Substitutions in a nanobody directed at the chemotaxis protein CheW

The target was the chemotaxis protein CheW from an unclassified Spirochaetota bacterium.

Target sequence: MLEEYNQDSAQYLSFYLAGKLFAFDVLKTREVLQYTNITPIPCTPPYVVGVLNLRGNVVTVMDLRVKFGLGDVSITDDTAIIIVEVNYEDEITVVGALVDGVKGVMRFEKDQIEPPPKIGMKLSADLINGIGKLDGNFVVMLNVDRVFSEEDLSFAKETLISHGEVFLDSASETVA

Starting nanobody, numbered sequentially along the chain: EVQLVESGGGLVQAGGSLRLSCVASGIPIVLYELAWYRQPPGNERDWVATIHLNKIKYADSVKGRFTVSRDNAKNTLYLQMNSLEPEDTATYYCWDNENEIWGQGTLVTVSS

Co-folded model of the target and the binder:
Amino acid sequence: MLEEYNQDSAQYLSFYLAGKLFAFDVLKTREVLQYTNITPIPCTPPYVVGVLNLRGNVVTVMDLRVKFGLGDVSITDDTAIIIVEVNYEDEITVVGALVDGVKGVMRFEKDQIEPPPKIGMKLSADLINGIGKLDGNFVVMLNVDRVFSEEDLSFAKETLISHGEVFLDSASETVA
Amino acid sequence: EVQLVESGGGLVQAGGSLRLSCVASGIPIVLYELAWYRQPPGNERDWVATIHLNKIKYADSVKGRFTVSRDNAKNTLYLQMNSLEPEDTATYYCWDNENEIWGQGTLVTVSS
Repeated sequence: MLEEYNQDSAQYLSFYLAGKLFAFDVLKTREVLQYTNITPIPCTPPYVVGVLNLRGNVVTVMDLRVKFGLGDVSITDDTAIIIVEVNYEDEITVVGALVDGVKGVMRFEKDQIEPPPKIGMKLSADLINGIGKLDGNFVVMLNVDRVFSEEDLSFAKETLISHGEVFLDSASETVA
Repeated sequence: EVQLVESGGGLVQAGGSLRLSCVASGIPIVLYELAWYRQPPGNERDWVATIHLNKIKYADSVKGRFTVSRDNAKNTLYLQMNSLEPEDTATYYCWDNENEIWGQGTLVTVSS
């Protein structure tokens, strides 16, 4: 008998980057926030937008357009932050992904998903679970656990827990 | 398996208030387009309100009297109904647009 993880269909939260559709597995997605106040942190990689306070928890936000080399993002009423769970070596880290806009949940049957092409893509095939085809749209299905590198995850933690300080234990001093 | 279970219906006098709940299982409701519909006795189902991500829309007949909200921790969609009129008497249903799933409904009777 097939396990839940091997069902005939899967649901993905689709979103736009530079006019193209990408998606994250719904099971890796906690919520979607409308873009609002992000506290920038100086001396960070260009794709690190900053941090936000999500119900008392500090979440690092990364700009996927910049990370994938797709250029800078103009902030609009459609700009959104997708909160995702990244699993690396049995450890879960919550990060925010800044995107141009969210289309919504899409369901793909097994036969609507093709393997990533071996050539012709700037984005590494290792970051892609597949290419979805639905209603005339091609959707790049990203692997949440691979899109954010070990360095990205370590950087997010180190930025919040700096020298000699347990930043999270004194978060009330920085929450505002 | 996706399920939606409504509750909170009952008998209420005109001018009163009632809060309906729709508890979802199998989906995180915050990501999905959900709606409230109602079916008056002997009539078709009418749209009441829709919530999708950060946008909420209401039917003109309920605007200003009904309020939709979510509690993501409880995975529950709410419909707060104020200033109820006998015309609001109906079975109220929760709808998941992406999975095309209805709840079983909860009856609201507004007496004069």

All structures and binding outcomes described here were computational predictions, not measurements.

Candidate 1. Leu31→Glu replaced a CDR1 leucine that lay against target Thr29 and Glu31. The predicted result was severe impairment of binding, and the parent sequence was retained. No reliable binding mode emerged. A carboxylate beside the target's own Glu31 probably introduced repulsion while sacrificing nonpolar contact.

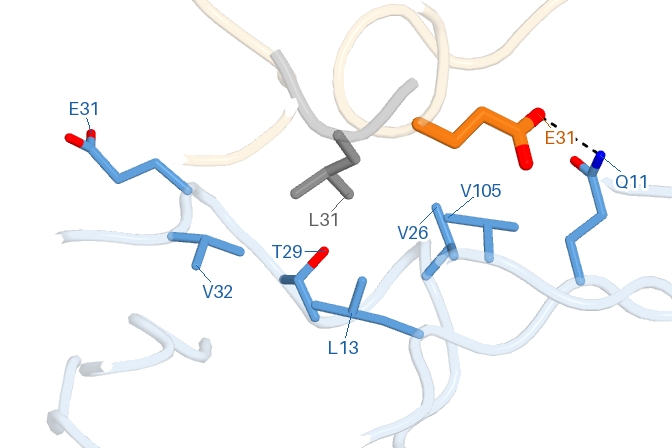
Leu31→Glu near target Thr29 and Glu31, with the old side chain gray, the new one orange and target residues blue. The close-ups each come from a single predicted structure, whose polar contacts are dashed; the description keeps to bonds found in a majority of the models.

Candidate 2. Asn54→Asp altered a CDR2 residue that only grazed target Gln34. The binder bearing it was predicted to fall far short of the parent, which was kept. The complex could not be modelled with confidence. So marginal a contact hardly explained the loss, although the new negative charge may have been poorly tolerated.

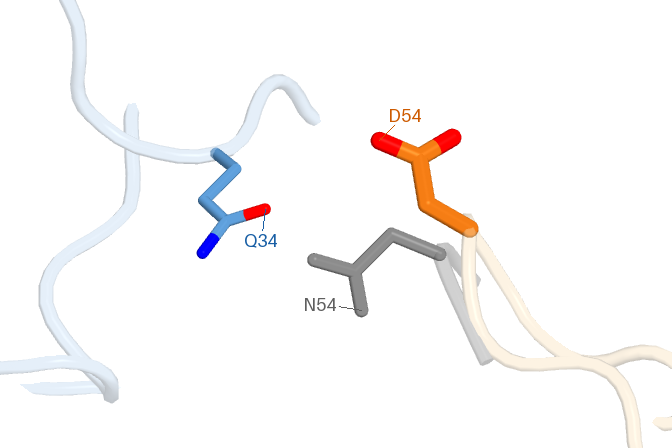
Asn54→Asp laid onto the parent's pose, beside target Gln34.

Candidate 3. Glu98→Leu changed a CDR3 glutamate that rested on target Val105. Recognition was predicted to improve, and this candidate became the parent sequence. Leu98 contacted target Gln11 and Val105, and a backbone hydrogen bond linked it to Arg107. Elsewhere, binder Pro28, Tyr32 and Leu53 lost packing against target Val26, Gln11 and Val32, respectively. A hydrocarbon side chain presumably covered Val105 better than a charged one.

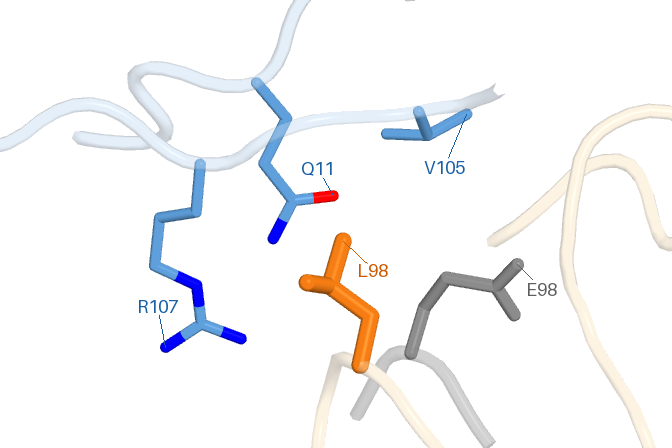
Glu98→Leu with target Gln11, Val105 and Arg107.

Candidate 4. Tyr32→Gln removed a CDR1 tyrosine that hydrogen-bonded to target Gln11 and lay against Val26 and Val105. A large impairment was predicted, so the parent stood. The nanobody found no well-defined placement. Glutamine could still form hydrogen bonds, but probably could not replace the ring's contact with the valines.

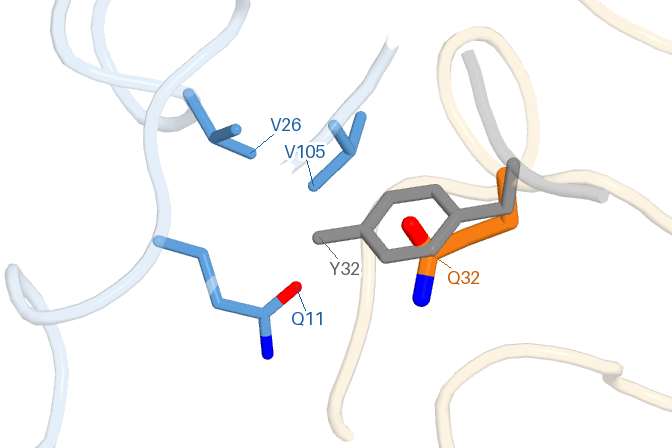
Tyr32→Gln with target Gln11, Val26 and Val105.

Candidate 5. Asn54→His returned to the CDR2 residue that brushed target Gln34. This binder outperformed the parent in the prediction and replaced it, carrying Leu98 forward. His54 hydrogen-bonded to the backbone of target Val32 and Gln34 and packed against Leu33 and Gln34. The imidazole apparently had the reach and polarity to engage this strand's backbone, together with a flat face for packing.

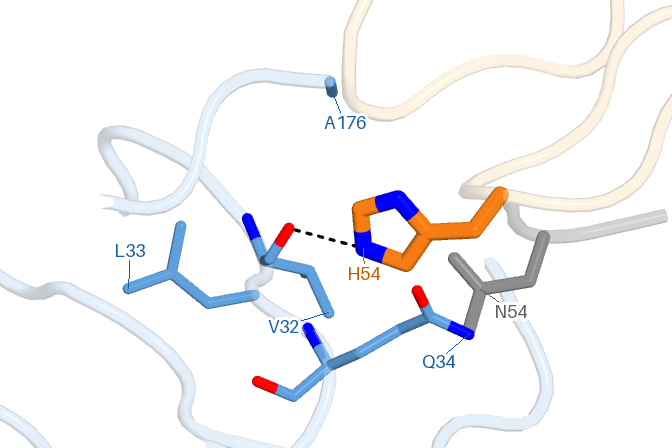
Asn54→His with target Val32, Leu33 and Gln34.

Candidate 6. Leu53→Pro replaced a CDR2 leucine seated on target Val32 and Val102. Recognition was expected to deteriorate sharply, and the substitution was discarded. Pro53 touched only Val32, and the binder shifted. His54 gained contacts with target Val32, Ala80 and Val102, while binder Tyr32 left Val26 and Asn99 lost its hydrogen bond to Gln11. Proline was probably too short to span the valines and may also have distorted the loop.

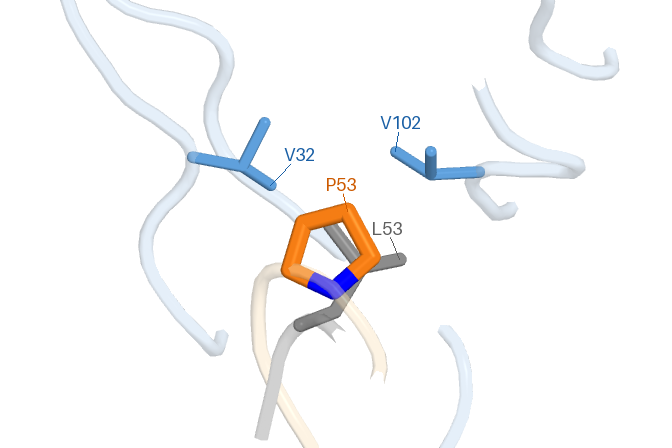
Leu53→Pro with target Val32 and Val102.

Candidate 7. Leu53→Thr put a small polar residue in place of the same leucine on target Val32 and Val102. The prediction was again a large impairment, leaving the parent unchanged. Thr53 kept Val32 but not Val102, and a new salt bridge between binder Lys55 and target Asp78 did not compensate. As with proline, incomplete coverage of the hydrophobic patch was a likely cause.

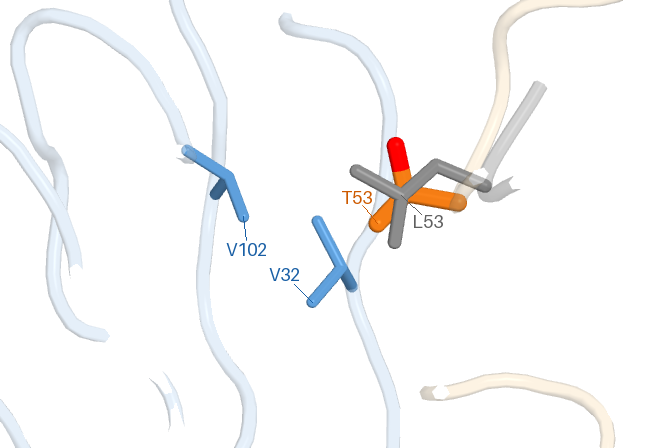
Leu53→Thr with target Val32 and Val102.

Candidate 8. Leu53→Trp enlarged the side chain facing target Val32 and Val102. The resulting binder was predicted to perform far below the parent and was set aside. Trp53 touched both valines and also target Leu33 and Gln34, so lost contact could not explain the result. Together with the smaller replacements, this suggested that the site required leucine's particular size and shape.

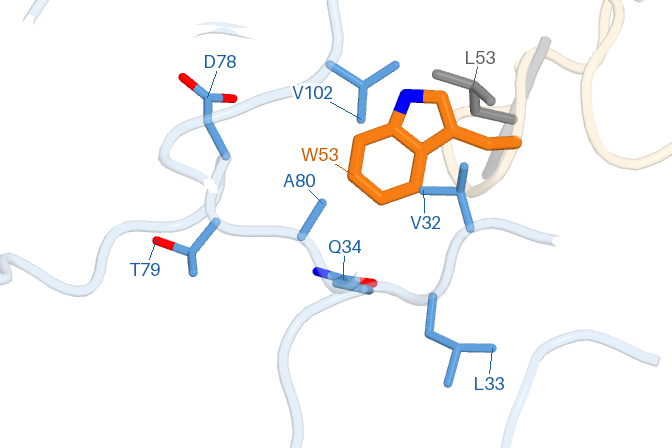
Leu53→Trp with target Val32, Leu33, Gln34 and Val102.

Candidate 9. Leu98→Trp replaced the CDR3 leucine, which in the current parent lay against target Val105 and Arg107. Predicted recognition deteriorated greatly, and leucine was retained. No dependable complex was obtained. The rigid indole was probably too bulky, implying that hydrophobicity alone was insufficient here.

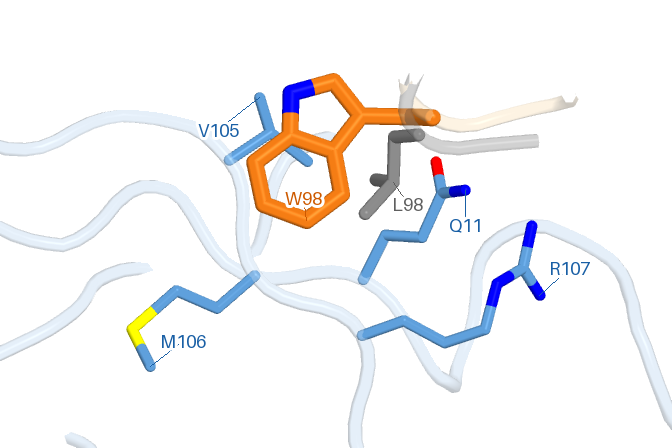
Leu98→Trp with target Gln11, Val105, Met106 and Arg107.

Candidate 10. His54→Ser shortened the CDR2 residue that bonded to the backbone of target Val32 and Gln34 and contacted Leu33 and Gln34. Impairment was predicted, and histidine stayed. Ser54 still touched Gln34, but the hydrogen bonds and the Leu33 contact were gone. Serine, like the original asparagine, apparently could not engage the strand as histidine did.

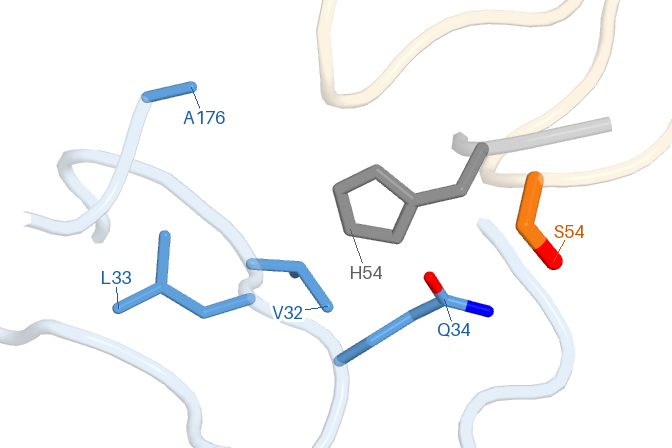
His54→Ser with target Val32, Leu33 and Gln34.

Candidate 11. Ile27→Val trimmed a CDR1 residue with no persistent target contact. This binder underperformed the parent in the prediction and was not kept. The valine made no steady contact either, so the interface offered no explanation. An indirect effect on the shape of CDR1 was possible.

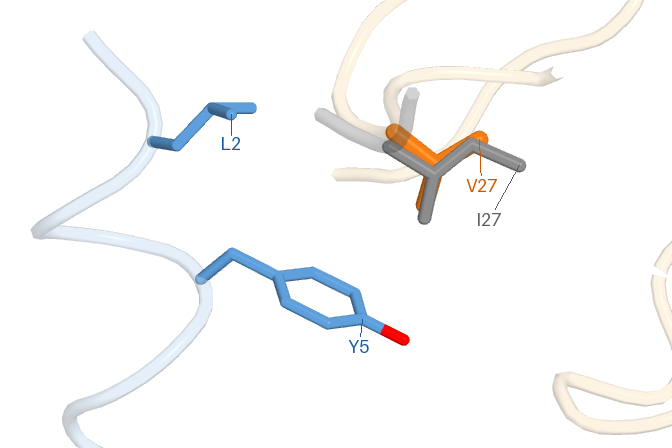
Ile27→Val with target Leu2 and Tyr5.

Candidate 12. Leu98→Asp exchanged the leucine on target Val105 and Arg107 for a short acidic residue. Recognition was expected to weaken, and the parent was retained. Asp98 touched Val105 but lost Arg107, forming no salt bridge with it. Since glutamate had also fared worse than leucine, nonpolar packing seemed to matter more here than complementing the arginine's charge.

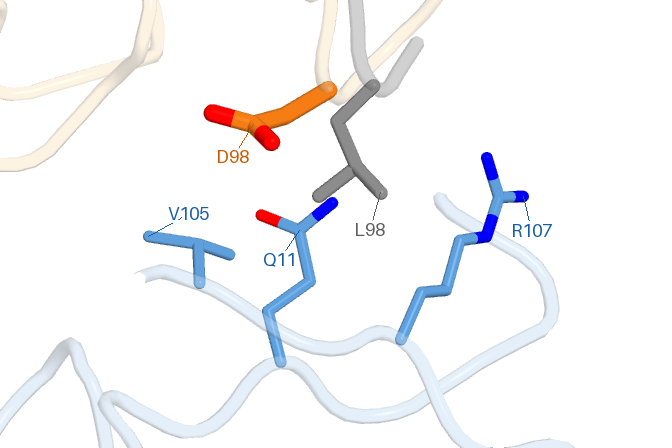
Leu98→Asp with target Gln11, Val105 and Arg107.

Candidate 13. Tyr32→Trp substituted a larger aromatic for the tyrosine that bonded to target Gln11 and contacted Val26 and Val105. A large impairment was predicted, and tyrosine was kept. Trp32 lay against Gln11 and Val105 without the hydrogen bond or the Val26 contact, and binder Val30 lost touch with target Glu31. Aromatic character alone was apparently not enough, and the bulkier ring may have disturbed the seating of CDR1.

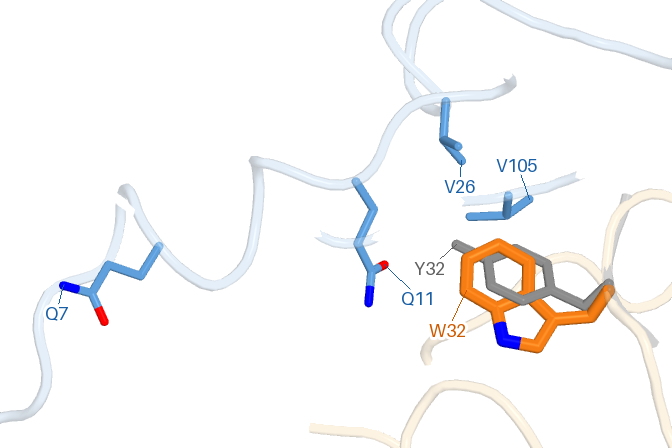
Tyr32→Trp with target Gln11, Val26 and Val105.

Candidate 14. Tyr32→Gly removed the whole side chain that engaged target Gln11, Val26 and Val105. The binder was predicted to be far inferior to the parent and was dropped. Its position on the target was left unresolved. Taken with the glutamine and tryptophan results, this suggested that tyrosine's ring and hydroxyl worked together.

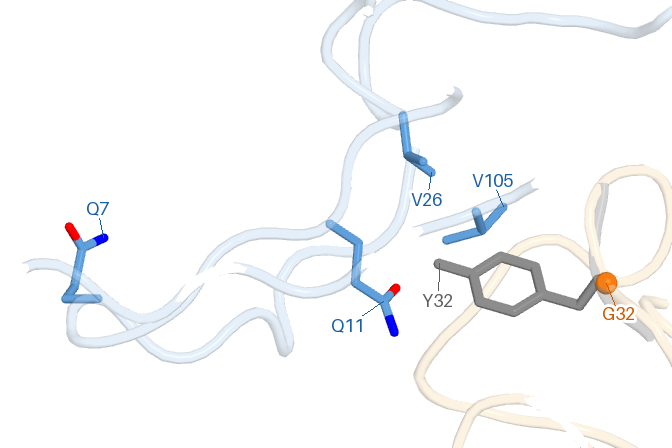
Tyr32→Gly with target Gln11, Val26 and Val105.

Candidate 15. Pro28→Lys changed a CDR1 proline that rested on target Val26. Recognition was predicted to improve, and the substitution was adopted. Lys28 gave up the Val26 contact and hydrogen-bonded to the backbone of target Thr29. Unlike proline, lysine can donate hydrogen bonds, which probably accounted for the gain, although freeing the loop from proline's constraint may also have helped.

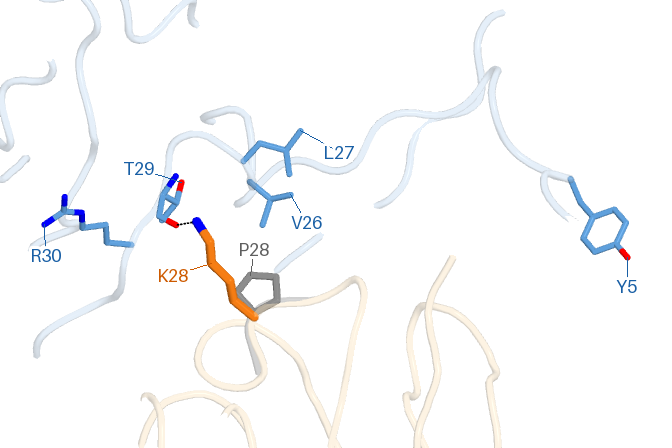
Pro28→Lys with target Val26 and Thr29.

The best design overall combined Glu98→Leu, Asn54→His and Pro28→Lys. It was predicted to bind far better than the starting nanobody, with a confidently modelled interface.

Final sequence: EVQLVESGGGLVQAGGSLRLSCVASGIKIVLYELAWYRQPPGNERDWVATIHLHKIKYADSVKGRFTVSRDNAKNTLYLQMNSLEPEDTATYYCWDNLNEIWGQGTLVTVSS

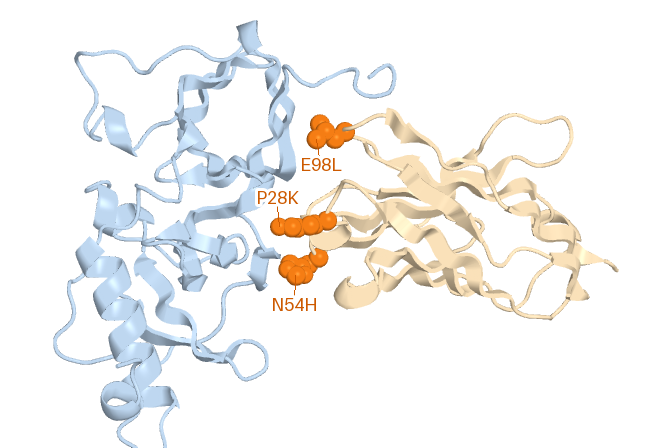
The final complex, with the target pale blue, the binder pale orange and side chains that differ from the start as orange spheres.

Overall, the predictions favored closely fitted nonpolar side chains on the target's valines, accompanied by hydrogen bonds to its backbone and polar residues. Binder Tyr32 covered target Val26 and Val105 while bonding to Gln11. Leucine was preferred at binder position 53 against Val32 and Val102, at 98 against Val105 and Arg107, and at 31 against Thr29 and Glu31. Hydrogen-bond donors with sufficient reach were favored at positions 28 and 54, where lysine engaged the target's Thr29 backbone and histidine its Val32 backbone while resting on Gln34. Binder Asn99 bonded to target Gln11 and Arg107 but was never varied. The predictions disfavored acidic residues at binder positions 31, 54 and 98, tryptophan at 32, 53 and 98, and smaller replacements for Tyr32, Leu53, His54 and even Ile27, which had no steady contact with the target.